# Substitutions in a minibinder for the Smoothelin-like protein 2 CH domain

The target is the calponin-homology (CH) domain of human Smoothelin-like protein 2.

Target sequence: SSIKQILLEWCRSKTLGYQHVDLQNFSSSWSDGMAFCALVHSFFPDAFDYNSLSPTQRQKNFELAFTMAENLANCERLIEVEDMMVMGRKPDPMCVFTYVQSLYNHLR

Starting binder sequence: MRRVMLFLKRVRPLVEDQGERHRDNPERVRRIYELWDQLVAAFKNRASAEEIMKIAREHADAMYGGDPSDAPFYEEWLGFVEFVIRVAKKEQ

Backbone model:
Amino acid sequence: SSIKQILLEWCRSKTLGYQHVDLQNFSSSWSDGMAFCALVHSFFPDAFDYNSLSPTQRQKNFELAFTMAENLANCERLIEVEDMMVMGRKPDPMCVFTYVQSLYNHLR
Amino acid sequence: MRRVMLFLKRVRPLVEDQGERHRDNPERVRRIYELWDQLVAAFKNRASAEEIMKIAREHADAMYGGDPSDAPFYEEWLGFVEFVIRVAKKEQ
Repeated sequence: SSIKQILLEWCRSKTLGYQHVDLQNFSSSWSDGMAFCALVHSFFPDAFDYNSLSPTQRQKNFELAFTMAENLANCERLIEVEDMMVMGRKPDPMCVFTYVQSLYNHLR
Repeated sequence: MRRVMLFLKRVRPLVEDQGERHRDNPERVRRIYELWDQLVAAFKNRASAEEIMKIAREHADAMYGGDPSDAPFYEEWLGFVEFVIRVAKKEQ
């Protein structure tokens, strides 16, 4: 729907220039946690060192992003780190979309 | 139940988008919102997965039925409701 496309374009805008981020969807593009970290970092650039992160450290990336969003933006942990780990390389796109919408509401 | 209700809250705008899309068909709009209310109530009342999916299929049909280009959205909605059912089971 147009709501999803508008949100994805917003995410692309905020993550422009961030290494390892290529947002094409609300599923595989979020599977390594780098996009979540980049989005949160774009609003809180002094909170952590984005350039020290690795896309291979999926669990660490999710934990960092969800914790920072919760602590710095009061964004609830809608998705658990374990949920993302279990869903693997193709997480449920509506699950991701709902969390990203929550990030939009709290970060914007 | 907290996570279930948060997921439902966050997708409500997609339901509203379909209500607006079909605004020239008031009966269809009414059915979209009635089925949404039934879906939310089914989660709150801890209805069975079978009952929830029955409502979800009718709701998806109200939102996306009759337009072949919407088939992916129909399927995506059902997958999402299945995910929320799994969340509900963890929250019991």

All structures and effects on binding are computed rather than measured, each outcome reflecting how a predicted interface is rated.

## Trial 1: R10F + V11N + L14W

R10F + V11N + L14W ranks lower than the starting design, which remains the reference. On binder helix 1, F10 trades a salt bridge to target E76 and a hydrogen bond to S102 for packing against Q101. Binder N11 gains hydrogen bonds to target T98 and the M94 backbone, while W14 loses the leucine's contact with target I3. Salt bridges to target K4 and D83 also disappear. No single substitution can be blamed.

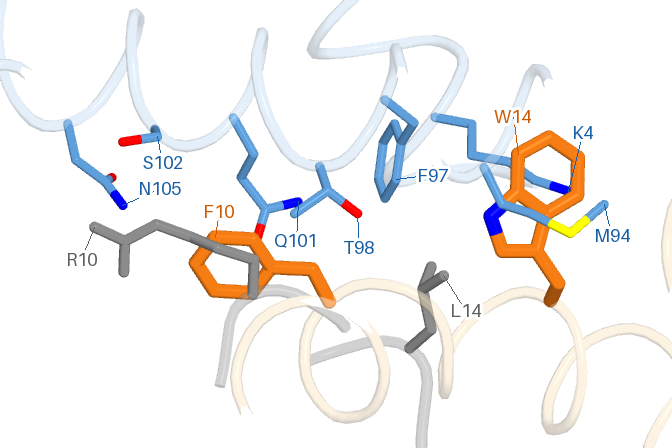
R10F and L14W near target K4, M94, F97, T98 and Q101, with old side chains gray, new ones orange and target residues blue. Dashes in these pictures mark polar contacts in a single prediction; some don't hold up in repeat predictions, and the text doesn't count them.

## Trial 2: R3G + E76W

R3G + E76W is predicted to be severely damaging and is discarded. In the reference, binder R3 on helix 1 pairs with target D83 and hydrogen-bonds to the L78 backbone, while binder E76 on helix 4 pairs with target K4. The variant removes both charges, and glycine may also loosen the helix. These reasons are inferred, since the variant cannot be placed reliably on the target.

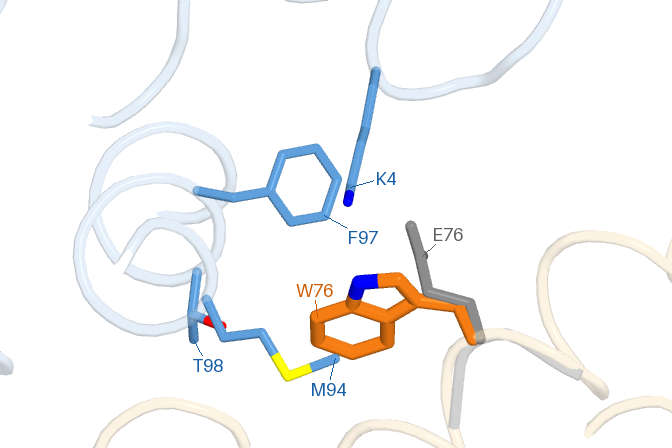
E76W near target K4, M94, F97 and T98, with the old binder laid onto the new pose.

## Trial 3: R10F

Alone, R10F is predicted to boost binding, and the variant becomes the reference. The phenylalanine gives up the salt bridge to target E76 but lies along a target helix, touching Q101 and N105 as well as T98 and S102. This neutral surface may prefer an uncharged partner to arginine. The comparison also places the cost in trial 1 on V11N, L14W or both.

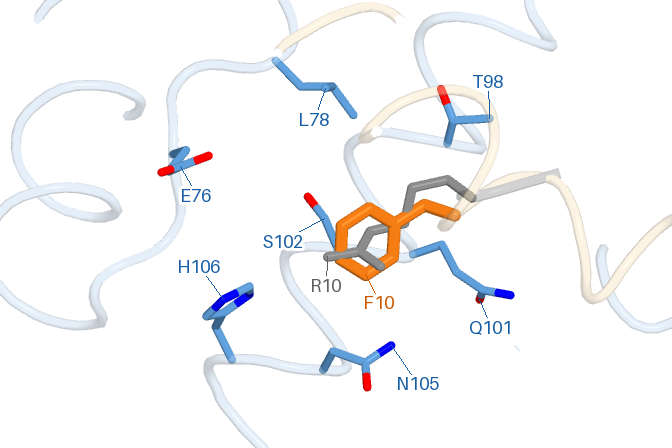
R10F beside target E76, T98, Q101, S102 and N105.

## Trial 4: E51T

E51T leaves the ranking essentially unchanged and is not kept. Binder position 51 lies on helix 3, where neither side chain makes lasting contact with the target, which probably explains the indifference.

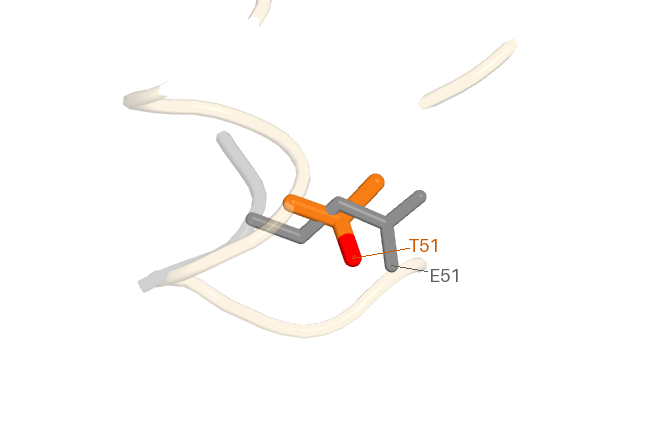
E51T, with no target residue near enough to be drawn.

## Trial 5: F7I + G79A + F83Y

The variant F7I + G79A + F83Y ranks far lower, so the reference stands. Beforehand, binder F7 on helix 1 rests against target L78 and T98. On helix 4, binder F83 meets target D83 and C95, and binder G79 grazes target D92. An added methyl or hydroxyl might crowd the interface, but the modelled complex is too uncertain to show which change matters.

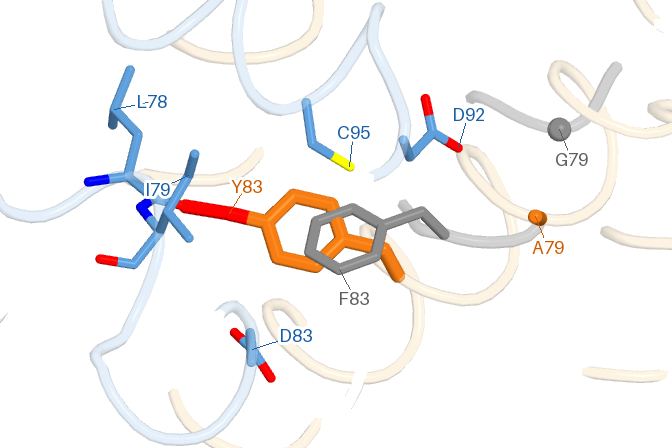
F83Y and G79A near target L78, I79, D83, D92 and C95.

## Trial 6: F10L + V11T + F80H

F10L + V11T + F80H is predicted to diminish binding sharply and is dropped. Binder L10 keeps target T98 but no longer reaches S102 or N105, and binder position 11 shifts from target T98 to M94. On helix 4, binder H80 leaves target T98 and hydrogen-bonds to D92 and the C95 backbone. The new polar contacts may fail to repay the lost packing, although the three effects cannot be separated here.

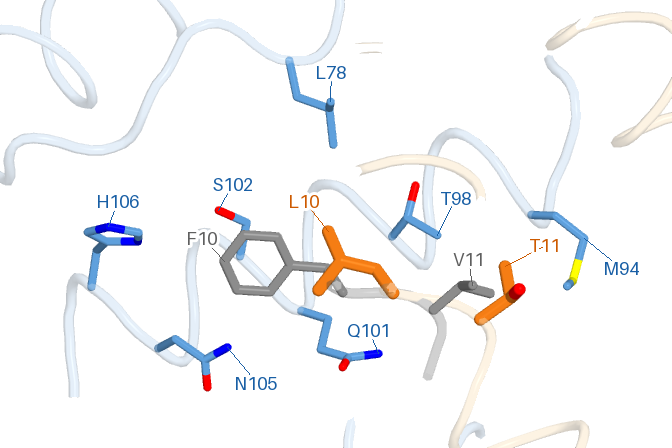
F10L and V11T beside target M94, T98, Q101, S102 and N105.

## Trial 7: R3K + E76S

R3K + E76S is predicted to be strongly advantageous, and both substitutions enter the reference. Binder K3 keeps the salt bridge to target E80, releases D83, touches target E76 and moves its hydrogen bond from the backbone of L78 to that of R77. Binder S76 exchanges a salt bridge with target K4 for a hydrogen bond to D92, while still touching P93 and M94.

Removing a negative charge near target D92 plausibly helps, as may new contacts from binder P13 and D17 to target I3 and S2, respectively. Neither substitution is tested alone, so the credit belongs to the pair.

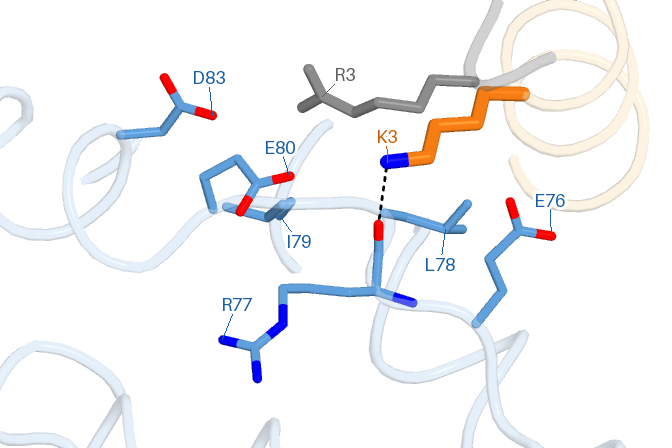
R3K among target E76, R77, L78, E80 and D83.

## Trial 8: F7L + F10N + E75P

With F7L + F10N + E75P, the design ranks lower and is set aside. Binder L7 retains target L78 but loses T98. Binder N10 hydrogen-bonds to the target T98 backbone but falls short of S102 and N105. Binder position 75 has no stable target contact before or after, yet proline lacks a backbone amide hydrogen and could distort helix 4. Either reduced packing or a disturbed helix could contribute.

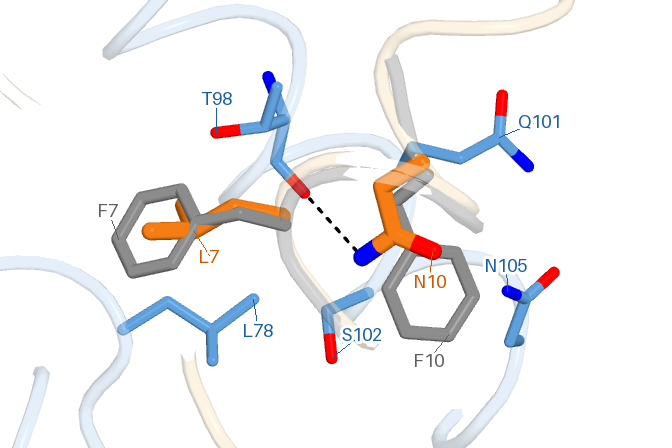
F10N and F7L near target L78, T98, Q101, S102 and N105.

## Trial 9: V11F + F73D

V11F + F73D is predicted to be tolerated, with no gain to carry forward. Both original side chains only skim the target. Afterward, binder F11 leans on target M94, and binder D73 on helix 4 touches the same methionine and forms a salt bridge with target K4. Binder P13, however, loses target I3 and F97, so gains and losses may cancel.

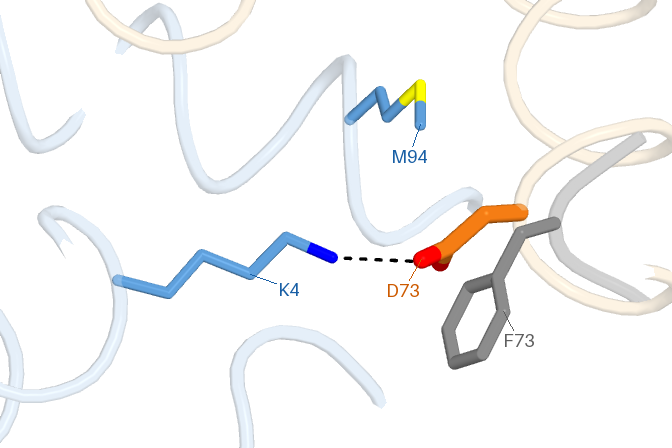
F73D beside target K4 and M94.

## Trial 10: F10Y

F10Y ranks about level with the reference, which keeps its phenylalanine. The tyrosine covers the same target residues, T98, Q101, S102 and N105, and adds a hydrogen bond to N105. Such a bond often brings little, because both partners give up bonds to water to form it.

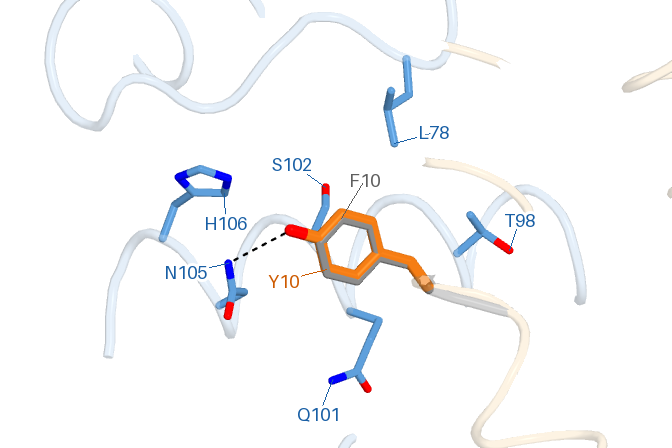
F10Y against target T98, Q101, S102 and N105.

## Trial 11: F7T

Predicted binding is little affected by F7T, and the reference is unchanged. Where the binder's ring packs against target L78 and T98, the small threonine makes only glancing contact. Binder F83 meanwhile shifts from target D83 to I79. An aromatic ring at position 7 therefore appears dispensable, despite its place in the interface.

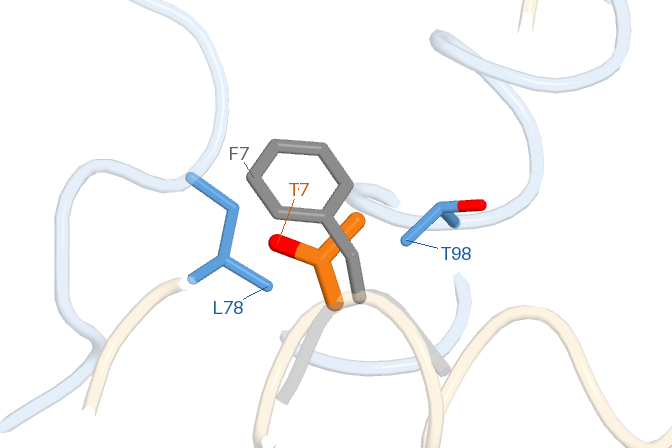
F7T beside target L78 and T98.

## Trial 12: F7L + F73D + R86K

F7L + F73D + R86K ranks higher and becomes the reference. Binder L7 preserves contact with target L78. Along helix 4, binder D73 forms a salt bridge with target K4, and binder K86 forms one with target D83, whereas the arginine has no steady partner. Between them, binder S76 gains a hydrogen bond to the target M94 backbone, and binder F80 and F83 gain packing.

Complementary charges at two well-separated points may seat this helix more closely. Since F73D brings no net gain alongside V11F in trial 9, the benefit cannot be assigned to its salt bridge alone.

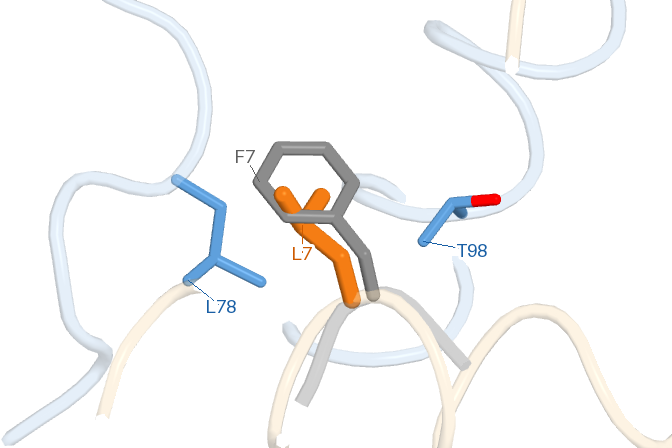
F7L beside target L78 and T98.

## Trial 13: L7M + S76Y + K90H

The combination L7M + S76Y + K90H is predicted to be roughly neutral and is not adopted. Binder M7 reaches target T98 as well as L78. Binder Y76 replaces the serine's hydrogen bonds with packing across target D92, P93 and M94, and binder D73 loses its salt bridge. Late in helix 4, binder H90 forfeits only a marginal contact with target D83. The extra packing may offset the lost polar interactions.

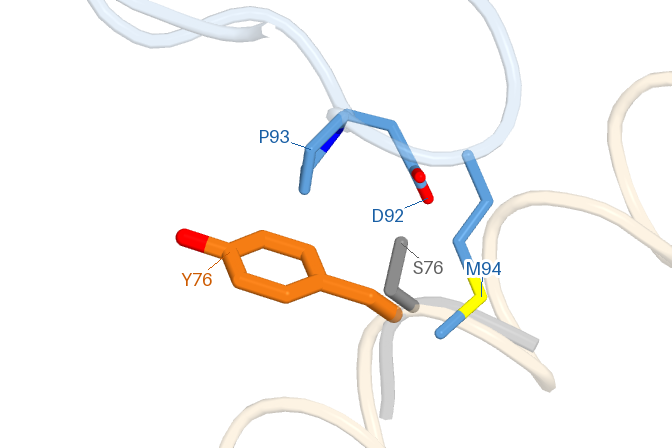
S76Y next to target D92, P93 and M94.

## Trial 14: F10N

By itself, F10N is predicted to be tolerated, ranking about the same, so F10 stays. The asparagine loses target S102 and N105 but still touches T98 and Q101 and hydrogen-bonds to the T98 backbone, which may compensate. The ring is thus not essential in this background. Suspicion for trial 8 shifts toward E75P, although that trial uses a different reference and does not isolate the proline.

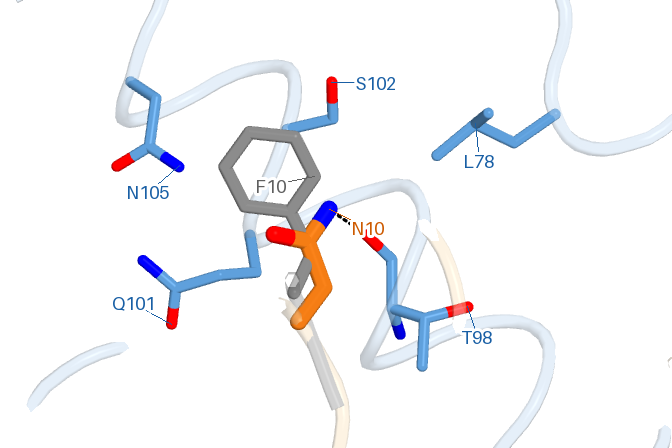
F10N near target T98, Q101, S102 and N105.

## Trial 15: F80H

F80H ranks slightly lower and is not retained. Both rings contact target M94, C95 and T98, so the contacts do not explain the difference. One possibility is that this largely nonpolar patch suits phenylalanine better than the more polar histidine. The small penalty suggests that F80H alone does not account for the steep fall in trial 6.

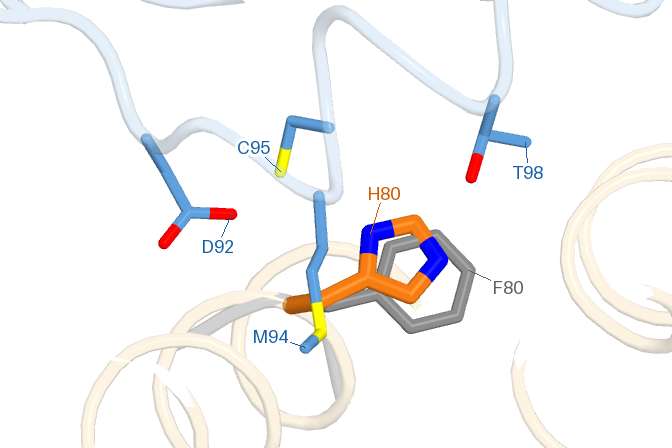
F80H among target D92, M94, C95 and T98.

## Trial 16: P13Y + F80R

P13Y + F80R is predicted to be highly damaging, leaving the reference in place. Before the change, binder P13 on helix 1 touches target I3, and binder F80 covers target M94, C95 and T98. No dependable arrangement emerges for the variant. Burying a charge at position 80 is a plausible cause, but the bulky tyrosine may also contribute.

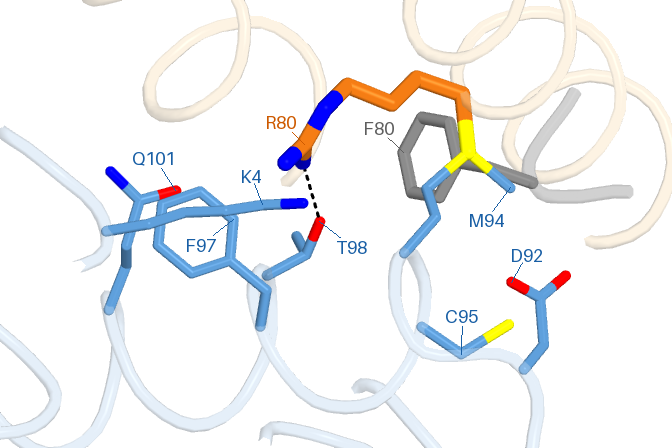
F80R near target D92, M94, C95 and T98.

## The resulting design: R3K + F7L + R10F + F73D + E76S + R86K

The best design is that of trial 12, which also carries the substitutions from trials 3 and 7. It ranks far higher than the start, and its interface is predicted with confidence.

Final binder sequence: MRKVMLLLKFVRPLVEDQGERHRDNPERVRRIYELWDQLVAAFKNRASAEEIMKIAREHADAMYGGDPSDAPDYESWLGFVEFVIKVAKKEQ

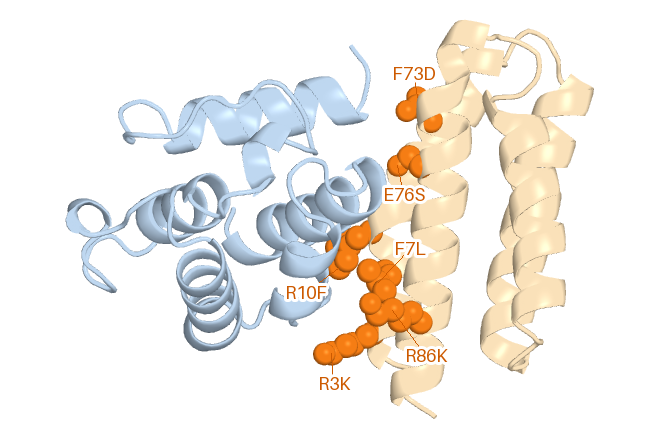
The final complex, with the target pale blue, the binder pale orange and side chains that differ from the start as orange spheres.

## What this target wants from a binder

The predictions favor a nonpolar center presented by binder helices 1 and 4. Binder L14, W77 and F80 gather around target M94, binder F83 covers target I79 and C95, and binder L6 and L7 meet target L78. Phenylalanine is the preferred residue of those tried at position 80. Position 10 favors an uncharged side chain against target T98 and Q101: phenylalanine outranks arginine, and tyrosine or asparagine can stand in for it. Position 7 needs no ring.

Around this center, the predictions favor complementary polar groups: binder K3 near target E80, binder D73 near target K4, binder K86 near target D83, and a neutral residue such as serine at binder position 76 beside target D92. The support for each comes from combined substitutions.

Also on evidence from combinations, the predictions disfavor glycine at binder position 3 with tryptophan at 76, arginine at 80 with tyrosine at 13, and the sets V11N + L14W, F7I + G79A + F83Y and F10L + V11T + F80H. Proline within helix 4 is suspect as well. An added hydrogen bond or salt bridge does not by itself ensure better predicted binding, so each should be weighed against the packing it displaces.